Mutating a minibinder against a Mycenaceae terpenoid synthase

The target is a terpenoid synthase from Mycenaceae, or possibly one domain of it: MLALLYKHWAPVLANSMGTAVLDAISATVLESGQDIIEMENRVTARGWPWYMRTKTGLAPGFSCTIFPLAAHPDITAYIKALPDMDKQICFINDILSFYKEELAGEETNYVSLRAKVEGKDPKRVLVEMVEETAVLHQSIGATLDGQREVLAAWAAFQNGYIAWHLSVDRYKLGTDLGFTWQSRDIVVVQPAISISRFNQ

The starting binder has 78 residues and three helices: MSKEVLKKIEKIKADNIKDYVTLLIIYLNFILNPDLLKSFDKNSKKIKKLLKKFRKKGKLSDKDFRELVIAVVKIMEK

Predicted complex (target, then binder):
Amino acid sequence: MLALLYKHWAPVLANSMGTAVLDAISATVLESGQDIIEMENRVTARGWPWYMRTKTGLAPGFSCTIFPLAAHPDITAYIKALPDMDKQICFINDILSFYKEELAGEETNYVSLRAKVEGKDPKRVLVEMVEETAVLHQSIGATLDGQREVLAAWAAFQNGYIAWHLSVDRYKLGTDLGFTWQSRDIVVVQPAISISRFNQ
Amino acid sequence: MSKEVLKKIEKIKADNIKDYVTLLIIYLNFILNPDLLKSFDKNSKKIKKLLKKFRKKGKLSDKDFRELVIAVVKIMEK
Repeated sequence: MLALLYKHWAPVLANSMGTAVLDAISATVLESGQDIIEMENRVTARGWPWYMRTKTGLAPGFSCTIFPLAAHPDITAYIKALPDMDKQICFINDILSFYKEELAGEETNYVSLRAKVEGKDPKRVLVEMVEETAVLHQSIGATLDGQREVLAAWAAFQNGYIAWHLSVDRYKLGTDLGFTWQSRDIVVVQPAISISRFNQ
Repeated sequence: MSKEVLKKIEKIKADNIKDYVTLLIIYLNFILNPDLLKSFDKNSKKIKKLLKKFRKKGKLSDKDFRELVIAVVKIMEK
């Protein structure tokens, strides 16, 4: 299994995917521990929610797959953008997961933990995360300026990622949400590749 | 705009979790696709104003949320 990663991705990306899996396993064990849950209900470090999120998110497992050697042989074209991509992957999932997690009564997701350590309403945290996603989006674009093929691959991934959340039943965005057809259509439409921009 | 779309818009409640998440997704979409909002289009101006209010306060009234959705539908019908 790990040997196949080295066939298709640069060694450092294959390593990052492997460590992301180990981090996710460790985070799953930590999340289910009663003593950890009790710790999180008390005073905890301001950095704890993001520390856990970097592990639960498996974000390098997603971002590294975007850039196989066959299409992207030069890692210097994209590797410096991976931190912002990883964070945006986590934030978009948190924003799009919030509805189903509220229905399930989840209190240990990133939004809830961040709200506790910052002394904020979870809804306020969500608005801030959308604004931070805007900053990440702009930063990735600036970082990858002049890297046309890398930017196209990132845009295609981001569109598929958002469309996947909107289309699968487990997030309940398509089936349970009331009147919001523009939101689903809008999110599926790619800003960098979208033909609907020319309907203007 | 169809009568069915208008009826759905009239049922929107800003304190409803479904409608709140819809508002977040609308906000996220315009953050990621800012060129959907044209500087001199009146519906684009209304969307920008209402999203700025949402950003500042973390919520919109039922009336403001319905106005936002109407403006979004009108832009997408073009």

The binder's first helix lies along a largely hydrophobic, helical patch of the target that includes Leu96, Phe98, Tyr99, Leu126, Val127 and Val130. Polar target residues such as Arg124, Glu131 and His137 also belong to the site, and the binder's other helices add smaller contacts. All structures and outcomes here are computed rather than measured, with each mutation judged by comparing predicted interfaces. Every candidate is made from the best design so far and compared with it.

What does Asn29→His/Asn33→Asp/Arg55→Tyr do? In the binder, Asn29 grazes target Val187, and loop residue Asn33 rests on target Pro191. Arg55, in the second helix, lies against target Glu131 and hydrogen-bonds through its backbone to target Arg124.

Result: Predicted binding is weaker, and the binder can no longer be placed reliably. Removing a positive charge beside Glu131 may contribute, but the three mutations cannot be separated.

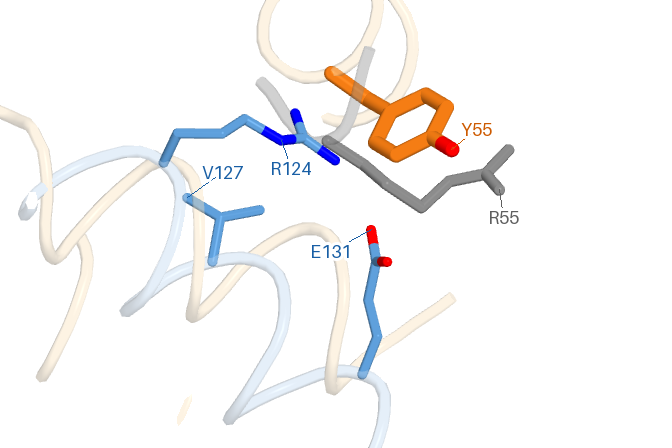
Arg55→Tyr, overlaid on the earlier pose, with the old side chain gray, the new one orange, and target Arg124, Val127 and Glu131 blue. Throughout, dashed lines are the polar contacts of just the one model drawn; the text goes by what most predictions agree on, which may be fewer bonds.

How does Lys18→Val/Ile26→Phe/Leu32→Gly fare? All three sit in the binder's first helix. Lys18 lies against target Tyr99 and Leu177 and hydrogen-bonds to the backbone of Asp176, Ile26 has no consistent partner, and Leu32 touches target His137.

Result: The candidate is predicted to destabilize the complex severely, and no dependable pose emerges. Glycine removes a side chain and favors helices poorly, making it one plausible cause among several.

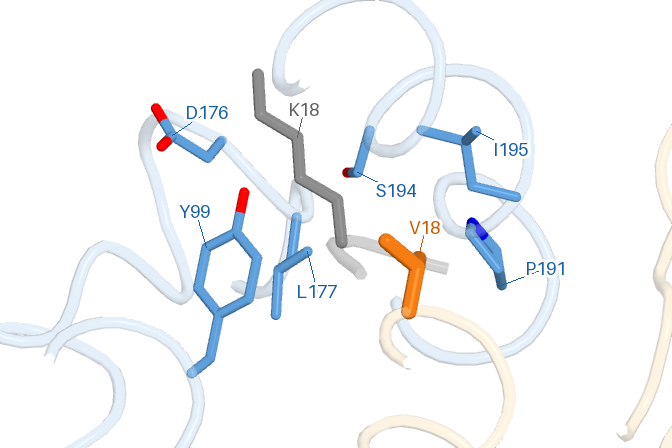
Lys18→Val, with target residues including Tyr99, Asp176 and Leu177.

What happens with Ile25→Thr? This first-helix isoleucine nestles against target Leu96 and Leu173.

Result: The mutation is predicted to be neutral and is not kept. Thr25 retains Leu96 but loses Leu173, and the binder shifts so that its Thr22 replaces Lys18 against target Leu177. That rearrangement may compensate for the smaller, more polar side chain.

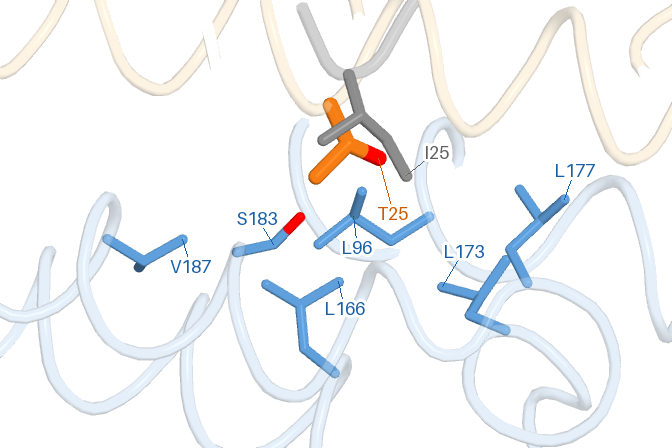
Ile25→Thr, with target residues including Leu96, Leu173 and Leu177.

What about Leu32→Pro? The leucine sits at the end of the binder's first helix, against target His137.

Result: Predicted binding is far weaker, with the binder's position uncertain. Proline lacks the backbone hydrogen that a helical hydrogen bond needs, so it may distort this turn as well as remove leucine's packing.

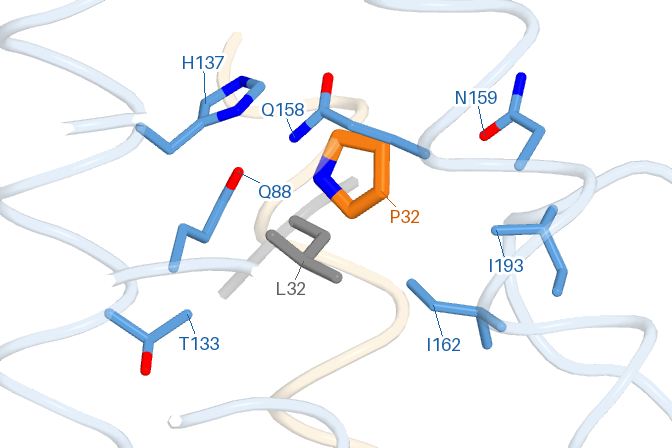
Leu32→Pro, with target residues including Thr133, His137 and Ile162.

What does Lys18→Ile do? It replaces the binder lysine that reaches target Tyr99, Leu177 and the Asp176 backbone.

Result: This mutation is predicted to impair binding, and the model is too uncertain to show new contacts. Lysine's long, flexible stem and charged tip may suit this spot better than a purely hydrophobic side chain.

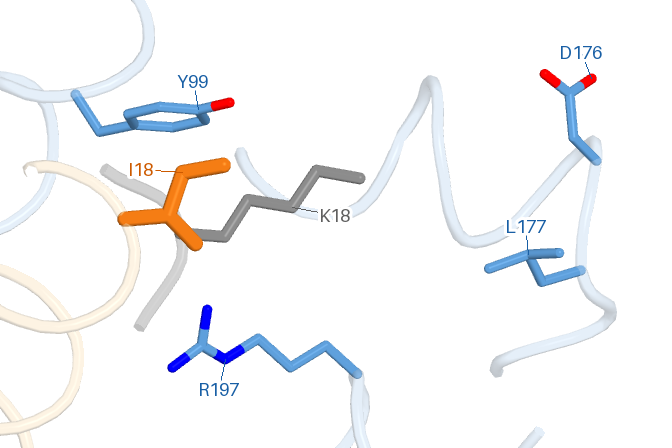
Lys18→Ile beside target Tyr99, Asp176, Leu177 and Arg197.

How does Lys18→Met/Leu24→Phe/Arg55→Lys compare? Binder Lys18 touches target Tyr99, and Arg55 touches target Glu131. Leu24, in the first helix, fits against target Leu126, Val127 and Val130.

Result: The candidate is far inferior by the score and has no well-defined placement. Phenylalanine may crowd the space that leucine fills, while methionine again removes the charge at position 18. Neither explanation is tested separately.

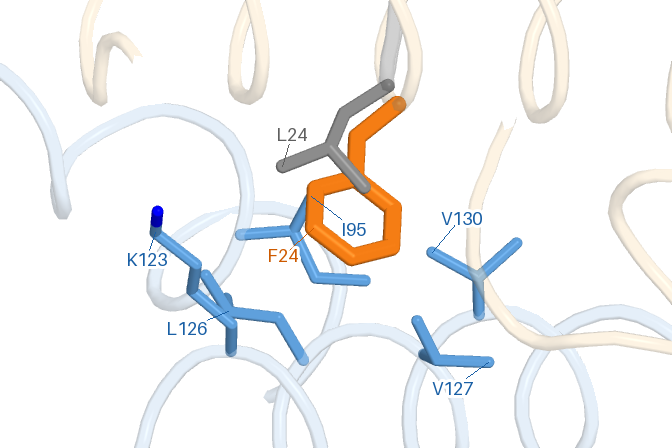
Leu24→Phe among target Ile95, Lys123, Leu126, Val127 and Val130.

What follows from Ile26→Arg/Tyr27→His/Asn29→Lys? On the binder's first helix, Tyr27 lies against target Val130 and Glu131 and hydrogen-bonds to the latter. Ile26 has no regular contact, and Asn29 only brushes target Val187.

Result: The combination is predicted to be strongly deleterious, leaving the pose unresolved. Histidine may be too short to replace tyrosine's hydrogen bond, and the new positive charges may sit poorly near a hydrophobic surface.

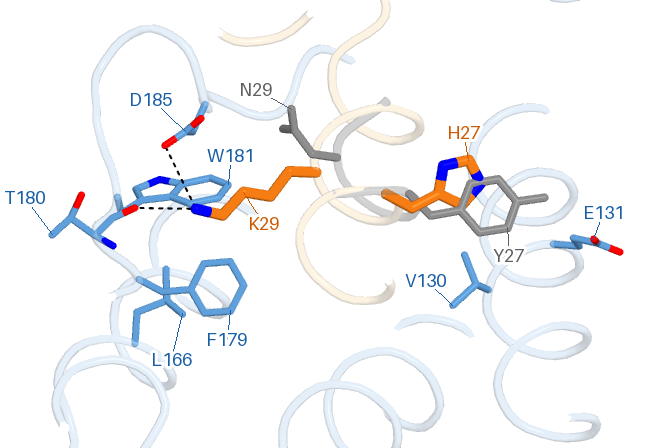
Asn29→Lys and Tyr27→His, with target residues including Val130, Glu131 and Phe179.

What does Val5→Glu do? Val5 lies near the start of the binder's first helix and makes no lasting contact with the target.

Result: The mutation is predicted to stabilize the complex greatly, and this becomes the best design so far. Glu5 has no steady target partner either, but the pose shifts. Binder Asp19 gains a salt bridge with target Arg197, while Ile31 and Leu32 reach target Glu131 and Thr133, respectively. Glutamate favors helices and exposure to water more than valine does, so the effect may act through the binder's fold. The contacts do not explain why the shift occurs.

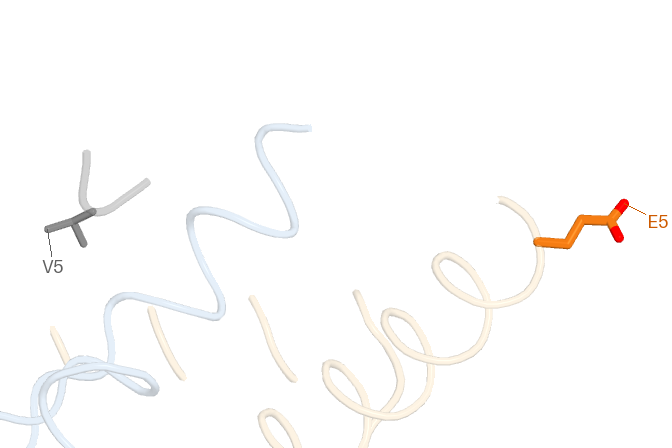
Val5→Glu, with the earlier binder overlaid on the candidate's pose and no target residue near enough to draw.

With Glu5 carried forward, what does Glu10→Arg do? Binder Glu10 is another first-helix residue without a consistent target contact.

Result: Predicted binding is essentially unchanged, and Glu10 stays. Arginine finds no partner either, which probably explains why the charge reversal matters so little.

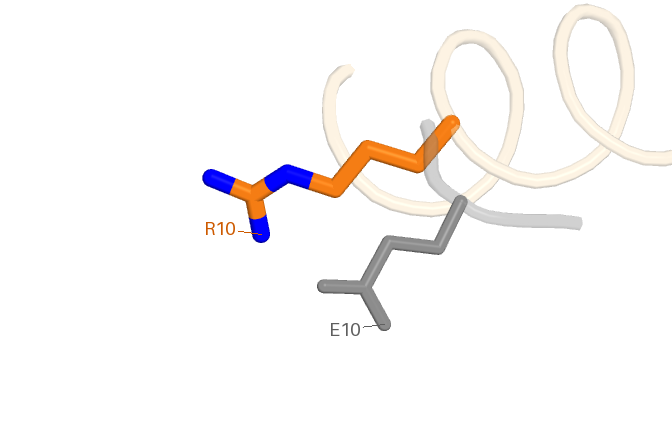
Glu10→Arg, with no target residue near enough to draw.

How does Leu32→Ile/Arg55→Lys/Val73→Met fare? In the current pose, binder Leu32 touches target Thr133 and His137, and Arg55 forms a salt bridge with target Glu131 alongside its backbone bond to Arg124. Val73, in the third helix, skims target Gln190.

Result: The candidate is inferior by the score. Ile32 keeps His137 but trades Thr133 for target Gln158 and Ile162, and Met73 only grazes the target. Lys55 still touches Glu131 but lacks the salt bridge and backbone bond. Binder Leu28 and Ile31 also lose target Val130 and Glu131, respectively. The missing polar bonds are a plausible cause, though not an isolated one.

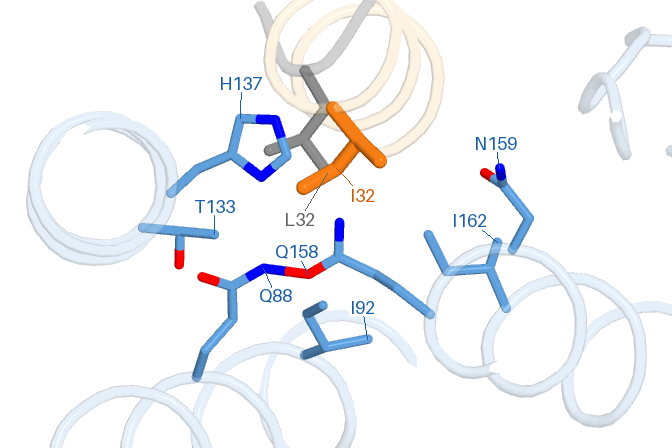
Leu32→Ile, with target residues including Thr133, His137, Gln158 and Ile162.

What happens with Arg55→Asp? The binder arginine pairs with target Glu131, and its backbone bonds to target Arg124.

Result: The mutation is predicted to impair binding severely. The backbone bond survives, but Asp55 puts a negative charge beside Glu131. Binder Tyr27 and Ile31 both lose contact with that glutamate, including the tyrosine's hydrogen bond. Repulsion appears to unsettle the surrounding cluster, on top of the lost salt bridge.

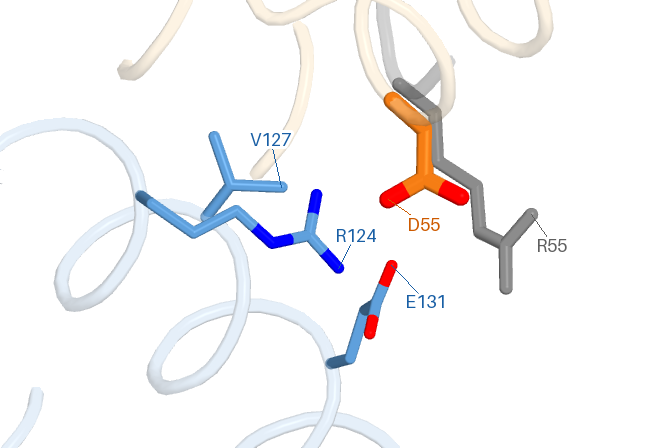
Arg55→Asp beside target Arg124, Val127 and Glu131.

What about Ile31→Thr? Late in the binder's first helix, Ile31 contacts target Val130, Glu131 and Ala134.

Result: The change is predicted to be neutral and is not carried forward. Thr31 keeps Val130 and Ala134 while giving up Glu131, suggesting that a smaller branched side chain supplies the packing needed here.

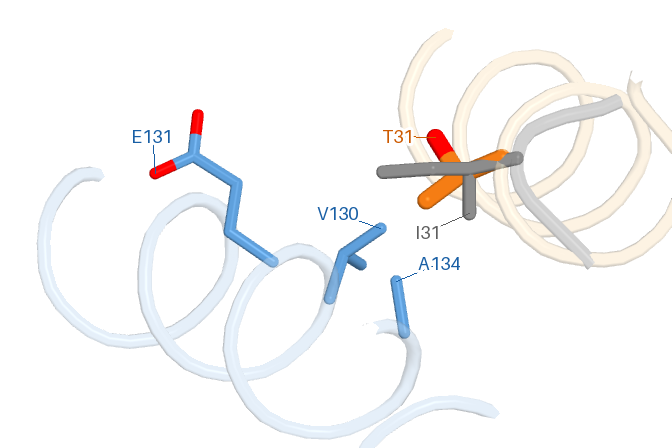
Ile31→Thr beside target Val130, Glu131 and Ala134.

What does Tyr27→His/Leu32→Glu/Phe65→Trp do? Binder Tyr27 engages target Val130 and Glu131, Leu32 meets target Thr133 and His137, and Phe65 in the third helix rests on target Phe198.

Result: Predicted binding is much weaker, and no trustworthy arrangement is found. Both candidates containing His27 fare badly, but each carries other mutations. Here, a charge in place of Leu32 or a larger ring at 65 could also be responsible.

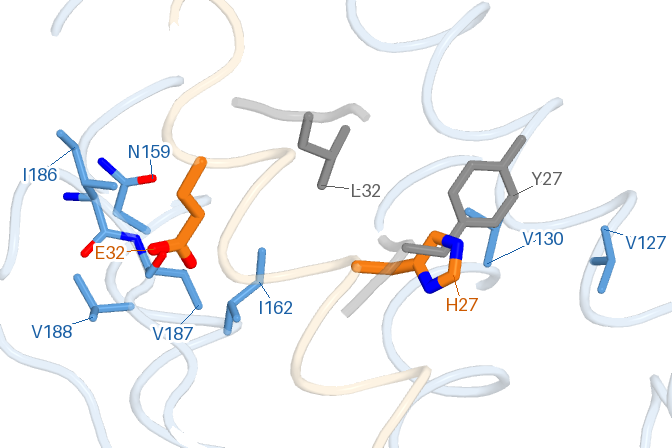
Leu32→Glu and Tyr27→His, overlaid on the earlier pose, with target residues including Val130, Ile162 and Val187.

How does Tyr20→Thr/Val73→Ile/Met76→Leu compare? Binder Tyr20, in the first helix, covers target Phe98, Lys123 and Leu126 and hydrogen-bonds to the Lys123 backbone. In the third helix, Val73 brushes target Gln190 and Met76 touches target Val188.

Result: These mutations are predicted to destabilize the complex markedly. Thr20 touches only Lys123, and neither Ile73 nor Leu76 holds a target contact. Binder Val21, Leu24 and Leu28 lose target Phe98, Ile95 and Val130, respectively. Removing the ring may loosen the first helix's fit, although the third-helix mutations could share the blame.

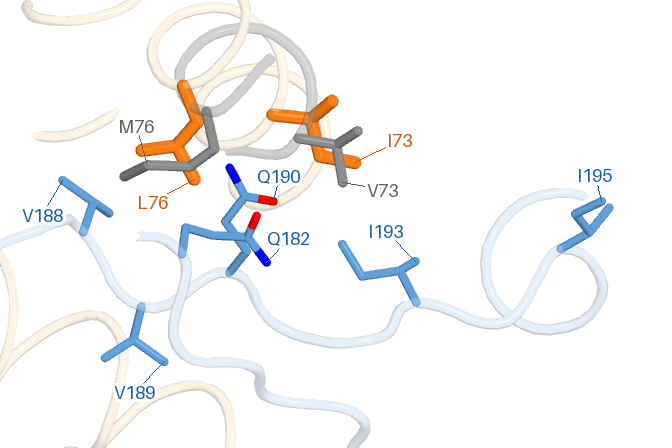
Met76→Leu and Val73→Ile, with target residues including Val188, Gln190 and Ile193.

What follows from Leu28→Pro/Asn29→His/Val73→Tyr? Binder Leu28 currently sits against target Ile95 and Val130, Asn29 meets target Val189, and Val73 lightly touches target Gln190.

Result: By the score this candidate is far inferior, and its pose is unreliable. A proline within the main contact helix is the likeliest cause on chemical grounds, but it is not tested alone.

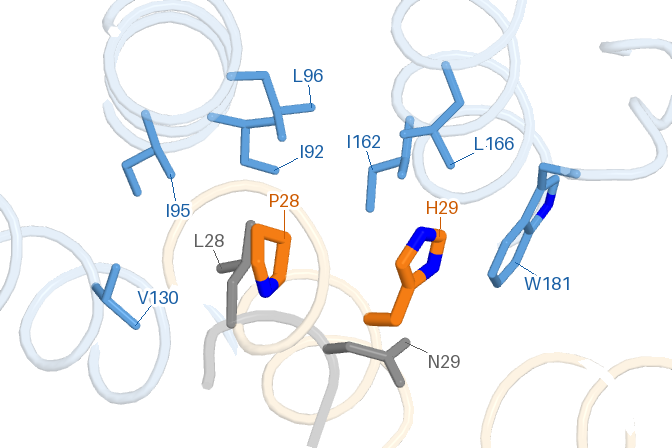
Asn29→His and Leu28→Pro, with target residues including Ile95, Leu96 and Val130.

What happens with Ala14→Lys/Tyr20→Phe/Ile31→Val? Along the binder's first helix, Ala14 has no regular partner. Tyr20 contacts target Phe98, Lys123 and Leu126, with a hydrogen bond to the Lys123 backbone, and Ile31 touches target Val130, Glu131 and Ala134.

Result: The combination is predicted to improve binding, and all three mutations join the best design so far. Lys14 reaches target Leu103. Phe20 gives up the hydrogen bond but keeps the ring's contacts and adds target Val127, while Val31 holds Val130 and Ala134. Binder Leu32 loses target Thr133 and gains a backbone hydrogen bond to His137. Broader hydrophobic packing may explain the gain, though no single mutation can take the credit.

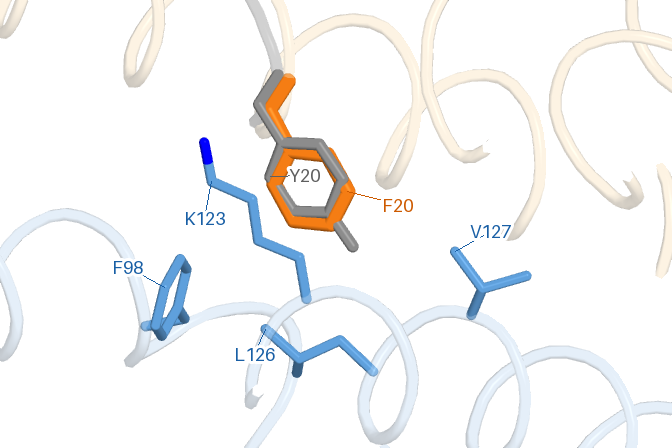
Tyr20→Phe among target Phe98, Lys123, Leu126 and Val127.

What does Phe54→Leu do? This phenylalanine in the binder's second helix leans on target Val127.

Result: The mutation is predicted to be deleterious, so Phe54 stays. Leu54 makes no sustained target contact, and binder Lys56 loses its backbone hydrogen bond to target Arg124. Leucine probably lacks the reach to keep this part of the helix seated.

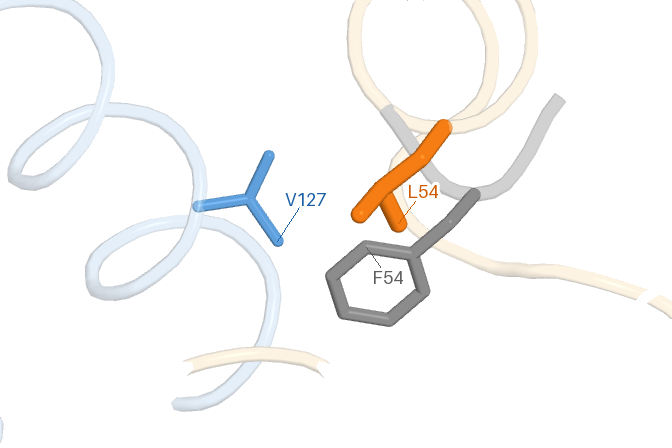
Phe54→Leu beside target Val127.

The best design overall carries Val5→Glu/Ala14→Lys/Tyr20→Phe/Ile31→Val. Its interface is modelled with confidence, and its predicted binding is far stronger than the starting binder's.

Its sequence is: MSKEELKKIEKIKKDNIKDFVTLLIIYLNFVLNPDLLKSFDKNSKKIKKLLKKFRKKGKLSDKDFRELVIAVVKIMEK

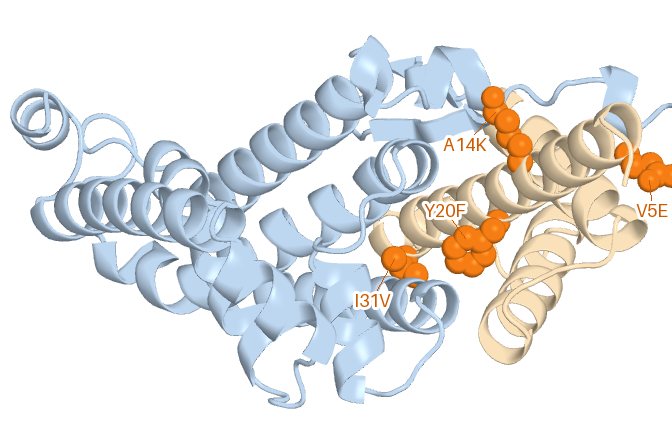
The whole final complex, with the target pale blue, the binder pale orange and the side chains that differ from the start as orange spheres.

For this target, the predictions favor an unbroken helix with a hydrophobic face. Binder Phe20, Val21, Leu24, Ile25 and Leu28 cover the target surface running from Ile95 to Tyr99 and from Leu126 to Val130. Position 20 appears to suit an aromatic ring, with the hydroxyl dispensable, while positions 25 and 31 tolerate threonine. Lysine at 18 and leucine at 32 fare better than every replacement tried, although most of those came with other mutations.

Beside that face, the predictions favor Tyr27 as a hydrogen-bond donor and Arg55 as a positive partner for target Glu131, with the ring of Phe54 reaching target Val127. Glutamate at binder position 5 is favored despite lying outside the interface, and it comes with a pose that pairs binder Asp19 with target Arg197. The changes to avoid are a negative charge at 55, proline in the contact helix, a smaller side chain at 54 and a purely hydrophobic one at 18.